Target, a calcineurin-like phosphoesterase domain-containing protein: MDMTKIALLSDIHGNTTALEAVLADARQLGVDEYWLLGDILMPGTGRRRILDLLDQLPITARVLGNWEDSLWHGVRKELDSTRPSQRYLLRQCQYVLEEISLEEIEVLHNQPLQIHRQFGDLTVGISHHLPDKNWGRELIHTGKQEEFDRLVTHPPCDIAVYGHIHQQLLRYGTGGQLIVNPGSIGQPFFLDAQLRKDLRAQYMILEFDDKGLVDMDFRRVDYDVAAELQLAKDLRLPYFEVYYESLVNGIHHTHHQEFLRELAQKEGCDRELDDWLKSGND

Starting minibinder: MSLTEFILIIAEILVEDQGMTPEEAIEFIKKGGSQASKIDIMIDDDEYEEALKEAKEELKKKRQ

Predicted complex (target, then binder):
Amino acid sequence: MDMTKIALLSDIHGNTTALEAVLADARQLGVDEYWLLGDILMPGTGRRRILDLLDQLPITARVLGNWEDSLWHGVRKELDSTRPSQRYLLRQCQYVLEEISLEEIEVLHNQPLQIHRQFGDLTVGISHHLPDKNWGRELIHTGKQEEFDRLVTHPPCDIAVYGHIHQQLLRYGTGGQLIVNPGSIGQPFFLDAQLRKDLRAQYMILEFDDKGLVDMDFRRVDYDVAAELQLAKDLRLPYFEVYYESLVNGIHHTHHQEFLRELAQKEGCDRELDDWLKSGND
Amino acid sequence: MSLTEFILIIAEILVEDQGMTPEEAIEFIKKGGSQASKIDIMIDDDEYEEALKEAKEELKKKRQ
Repeated sequence: MDMTKIALLSDIHGNTTALEAVLADARQLGVDEYWLLGDILMPGTGRRRILDLLDQLPITARVLGNWEDSLWHGVRKELDSTRPSQRYLLRQCQYVLEEISLEEIEVLHNQPLQIHRQFGDLTVGISHHLPDKNWGRELIHTGKQEEFDRLVTHPPCDIAVYGHIHQQLLRYGTGGQLIVNPGSIGQPFFLDAQLRKDLRAQYMILEFDDKGLVDMDFRRVDYDVAAELQLAKDLRLPYFEVYYESLVNGIHHTHHQEFLRELAQKEGCDRELDDWLKSGND
Repeated sequence: MSLTEFILIIAEILVEDQGMTPEEAIEFIKKGGSQASKIDIMIDDDEYEEALKEAKEELKKKRQ
């Protein structure tokens, strides 16, 4: 009987150490294929290292996340540099450009929003968020059923997988179709205060045979958070305190204007960004 | 759904299920304790601040 184990990797967000731990776990479990659901880089440490790790994998499905769009527009200097959140994002893009070329960033951006895969009679839909939109709030855990139904009716499929919300999820479409989310490798999220104490890397494995879906395994993987934070210091990751808070406390200051302005001033991030913005597009 | 409606949904959960005051819930969301800033990194900062203010006012009215 021919079995296929597929690891679903989503929302890495540049967390190098978390990705390394997840890939070690997947290898130990004998994973055959990898699906990459988007949001690969930023705001974590990983640039070339993450792309090199992914290039070694048998990735058989890949979709476009909203942070791939953000990176693309950021490196083209198409963001409003008068806004603290956009300056934060632009500085992350500048950090990526130290190692990753515009051509490589274009490849990251040139991916489909949705794809489908066939396992016997089962069709699996794959997207970062909605079939036609890789951003927004429609598919959070309190989202409307009709929004979730779009994952399995546009076009029809039996199973849909998505990412984006940084939460592991299992639910059903109105027609009884299966909808799953592997969660986030790099930036796990929980609104619940007790669950938020556990920020281990999230991913999942789907296993198929000739007859159908054999198993769904929602996994949580320990990784050395202190090592990731030390790597961030060694690499001079911009806005380090924002990253620290996300990994240690699950708090994401990406629109906390006062915090971002103060941190940019304290760390001198504005000078490096302003110099880059003046240098023209490269 | 509007950004204000989204923030209000999350804030109501924080108040009702986690025992926060309306002020505490909005401040928690503002500093990045919700999904909003992560899933919509491109939100305009002024739009986000206005939505926070609107949701705070709505939450207070509902609980008076």

The site consists mainly of target loops, including a histidine-rich stretch from H252 to H256. Binder helix 1 lies against target R137, I140 and L191, and helix 2 meets I251 and H256. The following binder loop runs past target H164, H166 and W67, and helix 3 begins beside R83 and S85. All structures and outcomes here are computational predictions, untested by experiment. Each mutant is compared with the baseline, the best design up to that point.

## Mutant 1: I39Q

The I39Q mutant's predicted affinity for the target is about the same as the baseline's. In the binder loop, I39 packs against target R137 and H164 and makes a backbone hydrogen bond to N66. Glutamine still touches H164 but makes its backbone bonds to G136 and H164, while binder D40 lets go of G136. These exchanges appear to balance, and I39 is kept.

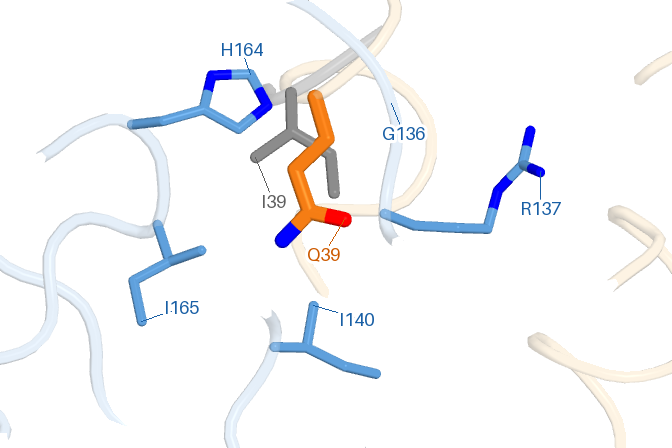
I39Q beside target G136, R137, H164 and I165, with the old side chain gray, the new one orange and target residues blue. Only one of the repeated predictions is pictured each time, with dashes for its possible hydrogen bonds; the text goes by what most predictions agree on, which may be fewer bonds.

## Mutant 2: G33P

For G33P, the predicted binding outcome is a large loss. G33, just after binder helix 2, only grazes target F189, L191 and I251, yet the mutant cannot be placed reliably on the target. Proline restricts the backbone and removes its amide hydrogen, which may prevent the turn this loop needs.

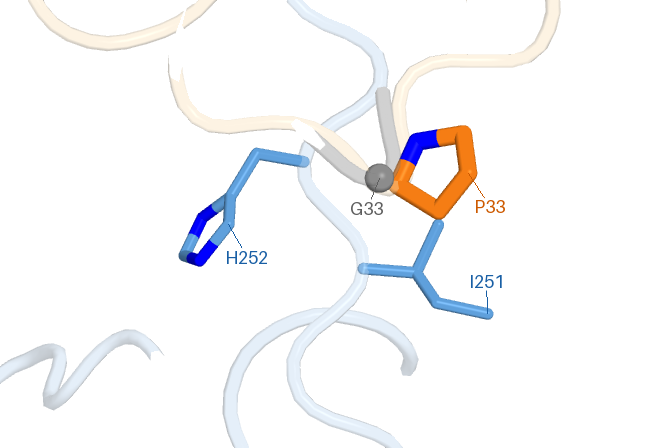
G33P with target I251 and H252.

## Mutant 3: I9T and G32A

In silico, I9T with G32A should lower affinity sharply. I9, in binder helix 1, hardly reaches target T142, whereas loop residue G32 forms a backbone-to-backbone hydrogen bond with target H252. No dependable bound structure emerges. Alanine could hinder the turn, or threonine could weaken the helix; the pair cannot be separated.

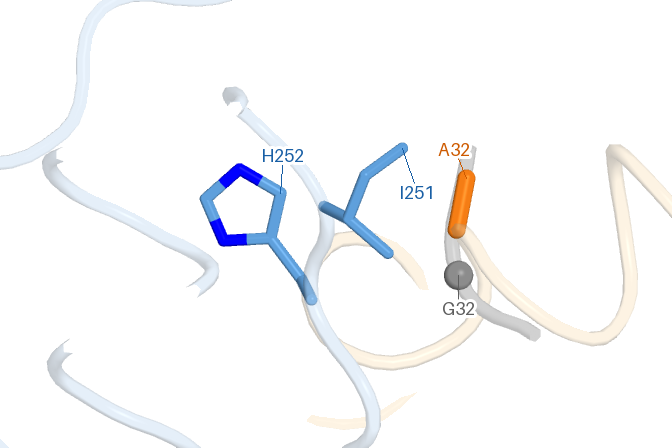
G32A near target I251 and H252, with the mutant overlaid on the earlier design's pose.

## Mutant 4: K31E and I41Y

The K31E and I41Y mutant is computed to bind worse than the baseline. In binder helix 2, glutamate preserves lysine's backbone bond to target H253 and its packing on H256. In the loop, tyrosine touches target S70 but gives up isoleucine's packing on W67 and T254 and its backbone bonds to Q86 and H255. The ring may be too bulky, although the charge reversal could also contribute.

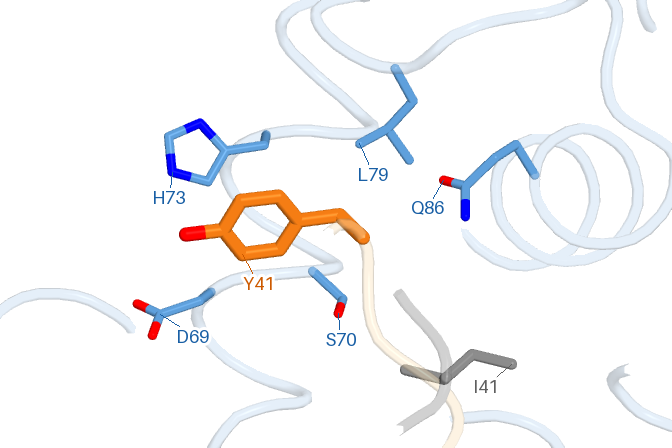
I41Y among target S70, L79 and Q86, with the old binder overlaid on the new pose.

## Mutant 5: D45Q

Relative to the baseline, D45Q greatly weakens the modelled association. At the start of binder helix 3, D45 hydrogen-bonds to both the side chain and backbone of target S85. Glutamine bonds to target H255 and Q257 instead, and binder S37 loses its bond to target T254. The short aspartate probably reaches S85 with a geometry that the longer amide cannot match.

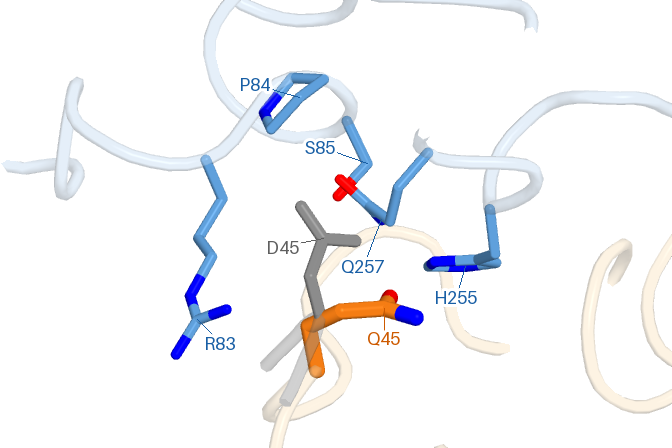
D45Q with target S85, H255 and Q257.

## Mutant 6: E49R

If E49R is made, binding is expected to be much poorer. E49, in binder helix 3, only brushes target Q257, and the arginine mutant has no trustworthy docked position. So faint a contact does not explain the result, though reversing the charge on this acidic stretch may matter.

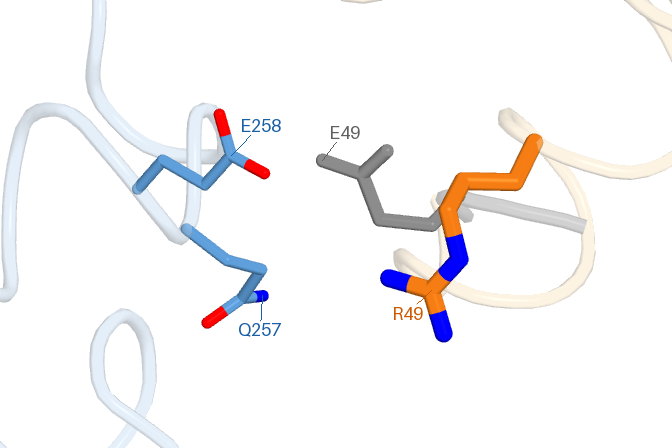
E49R near target Q257 and E258.

## Mutant 7: I10R

The I10R mutant's predicted affinity decreases. Both side chains pack against target L191 from binder helix 1, and binder M1 gains contact with target I140. No lost contact accounts for the decline, but a charged group plausibly suits this hydrophobic patch less well than isoleucine.

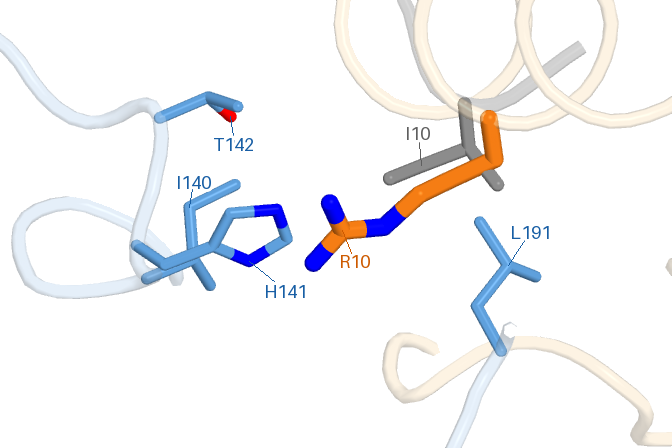
I10R with target I140, T142 and L191.

## Mutant 8: L14T

Against the baseline, L14T comes out as a loss in predicted binding. L14 also packs on target L191 from helix 1, but the shorter, polar threonine makes no lasting target contact. Binder F28 leaves target R196 and I251 as well, suggesting that leucine helps seat both helices.

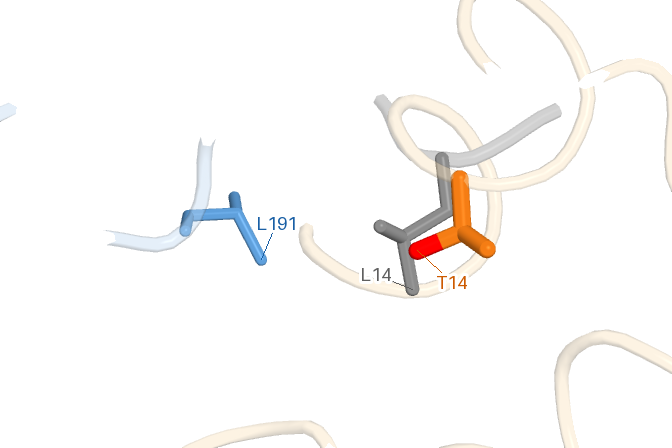
L14T beside target L191.

## Mutant 9: K30Y and I41P

In silico, K30Y with I41P should raise affinity. K30, in binder helix 2, scarcely contacts the target; tyrosine packs on target H256 and E258 and hydrogen-bonds to E258 and the Q257 backbone. In the loop, proline retains isoleucine's contact with target W67 and backbone bond to Q86, gives up T254 and H255, and adds L89. The tyrosine's added surface and a stiffer loop could each help, but neither is tested alone. Both substitutions enter the baseline.

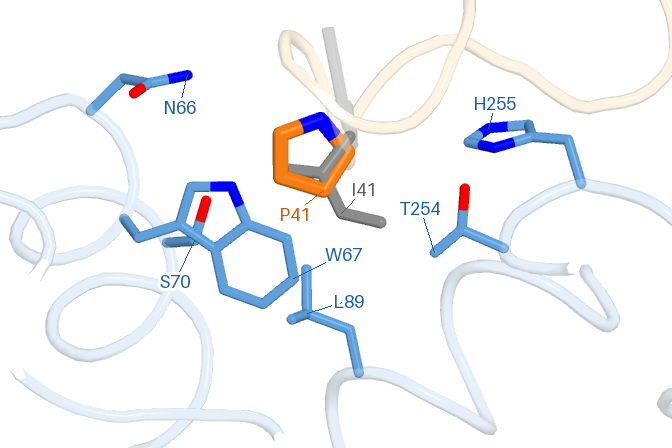
I41P among target W67, L89, T254 and H255.

## Mutant 10: I13L and F28R

The I13L and F28R mutant is computed to bind far worse than this baseline. Leucine in binder helix 1 preserves isoleucine's packing on target L191. In helix 2, arginine loses phenylalanine's contact with target I251 and brings a positive charge close to target R196. Repulsion is the likelier cause, though I13L cannot be excluded.

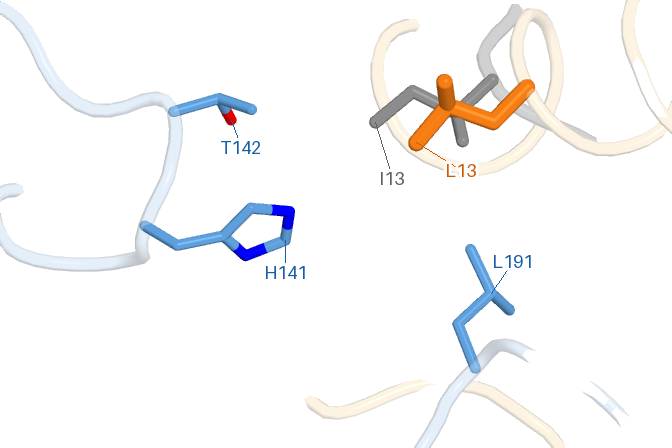
I13L with target H141, T142 and L191.

## Mutant 11: F28Y

Relative to the baseline, F28Y leaves the modelled association essentially unchanged. Tyrosine keeps the ring against target I251 and adds a hydrogen bond to R196, while binder K38 gains a bond to target H13. The added bonds may merely replace bonds to water. F28 is retained.

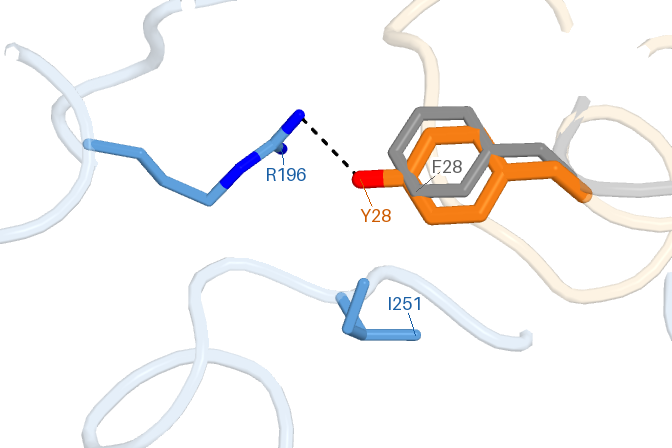
F28Y with target R196 and I251.

## Mutant 12: D45E

With D45E, binding is expected to be much poorer. Glutamate keeps aspartate's charge, its packing on target R83 and its bond to the S85 side chain, and adds bonds to H255 and Q257. However, the bond to the S85 backbone disappears, as does binder K38's backbone bond to target W67. Together with D45Q, this suggests that side-chain length is critical and charge alone is insufficient.

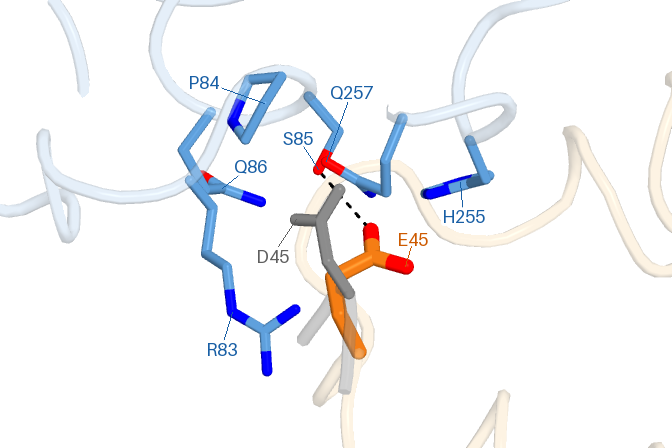
D45E with target R83, S85, H255 and Q257.

## Mutant 13: K31I

The K31I mutant's predicted affinity falls steeply. Isoleucine maintains the backbone bond to target H253 and packing on H256, and adds contact with I251. Elsewhere, binder P41 and D45 lose packing on target L89 and S85, respectively. The local contacts do not explain so large a drop, though a β-branched residue may fit poorly at the end of helix 2.

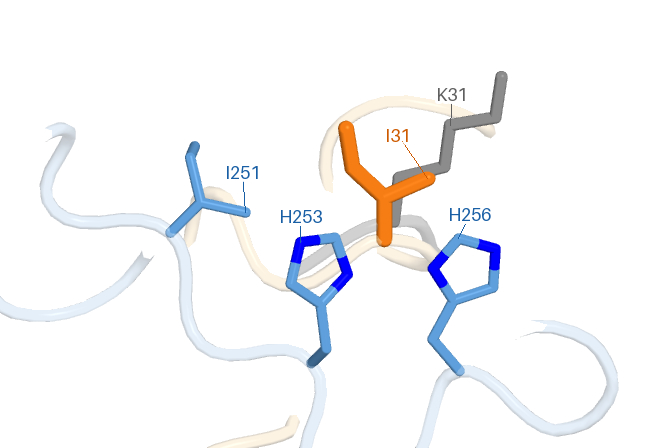
K31I with target I251, H253 and H256.

## Mutant 14: Q35L

For Q35L, the predicted binding outcome is a gain. In the binder loop, Q35 packs on target F189 and hydrogen-bonds to the I165 backbone. Leucine gives up that bond but packs against H166, F189 and H252, a set of rings that probably favors a nonpolar side chain. Binder G33 gains a backbone bond to target R196, and K38 a bond to target H13. Q35L joins the baseline.

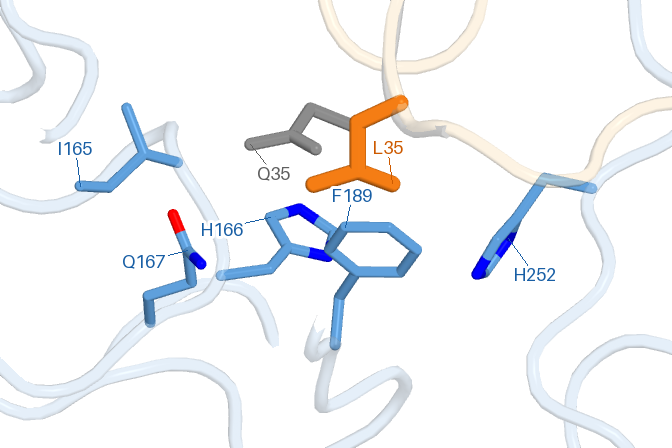
Q35L among target I165, H166, F189 and H252.

## Mutant 15: L35M and A36Q

In silico, L35M with A36Q should lower affinity. Methionine keeps target H166 and F189 but loses H252. Next to it in the loop, A36 has no persistent target contact, and glutamine only skims target R137. The bonds from binder G33 to target R196 and from K38 to target H13 also vanish. Methionine may fill the pocket less well, but its effect is not isolated.

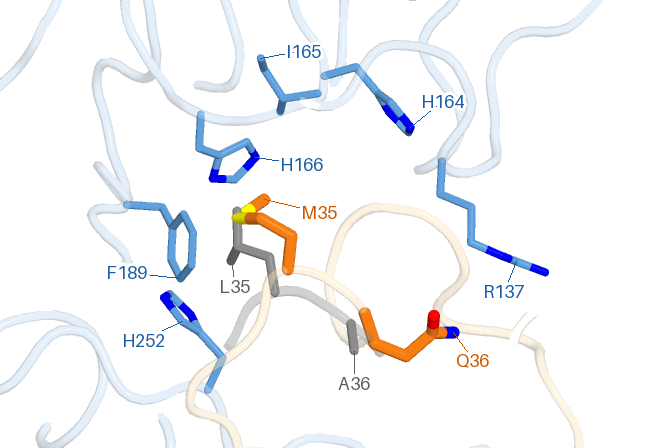
L35M and A36Q with target R137, H166, F189 and H252.

## Mutant 16: L35M and I43V

The L35M and I43V mutant is computed to bind worse than the baseline. Methionine again misses target H252, while valine in the loop keeps isoleucine's backbone bond to target H255 and also packs against it. The recurring loss points toward L35M, although each methionine mutant carries a second substitution.

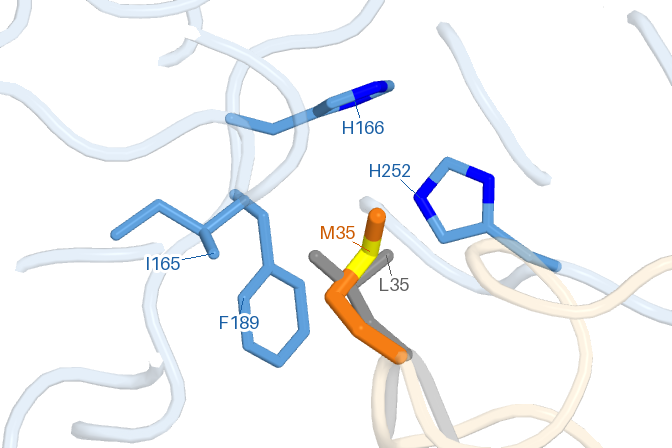
L35M with target H166, F189 and H252.

## Mutant 17: A36Q and K38A

Relative to the baseline, A36Q with K38A weakens the modelled association. Loop residue K38 hydrogen-bonds to target H13 and Q187, packs on H13, W67 and H252, and makes backbone bonds to W67 and T254. Alanine touches only target R137. Glutamine at position 36 now packs on target H252, but binder S37 loses target T254 and H255. Removing the long lysine probably unseats the loop, though A36Q may share responsibility.

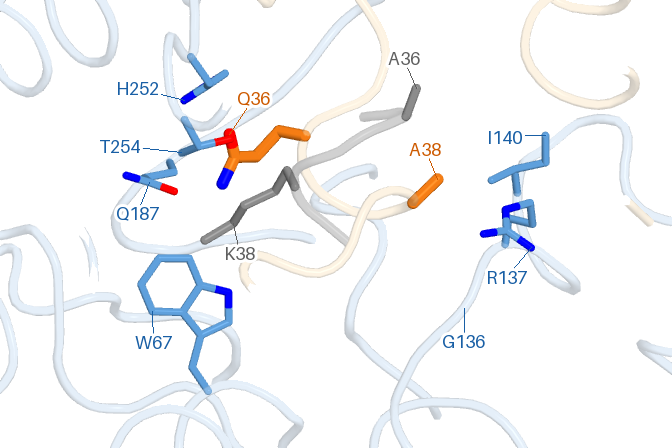
K38A and A36Q near target W67, R137, Q187 and H252, with the old binder overlaid on the new pose.

## The resulting design

The best design overall is mutant 14, which carries K30Y, Q35L and I41P. It is predicted to bind far better than the starting design, with a confidently modelled interface.

Final sequence: MSLTEFILIIAEILVEDQGMTPEEAIEFIYKGGSLASKIDPMIDDDEYEEALKEAKEELKKKRQ

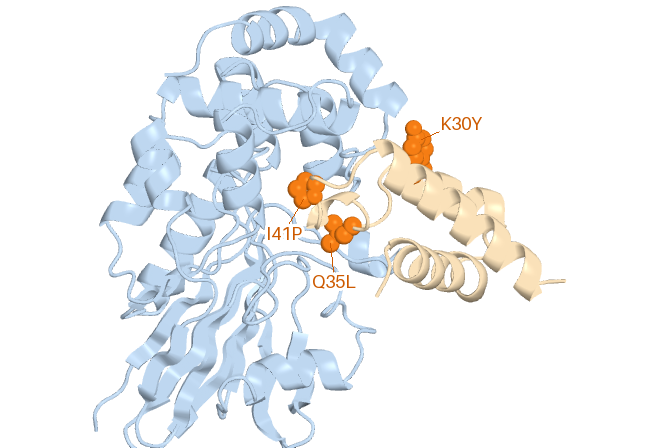
The final complex, with the target pale blue, the binder pale orange and side chains that differ from the start shown as orange spheres.

The predictions favor a binder whose loop fits closely into the site, supported by the helices on either side. In the loop, they favor leucine at position 35 against target H166, F189 and H252, and a long lysine at 38 reaching target H13 and Q187. Proline at binder position 41 against target W67 and L89, and tyrosine at 30 against target H256 and E258, are favored as a pair. Helix 1 is best left hydrophobic at I10 and L14, facing target L191. Helix 3 calls for a short aspartate at 45 to engage target S85, while binder D40 and D46 form salt bridges with target R137 and R83, respectively.

Binder position 28 accepts phenylalanine or tyrosine, and 39 accepts isoleucine or glutamine. The predictions argue against longer side chains at 45, proline at 33, isoleucine at 31, threonine at 14, and arginine at 10 or 49. Evidence from paired substitutions also cautions against replacing binder G32 or K38, using methionine at 35 or tyrosine at 41, and placing a positive charge beside target R196.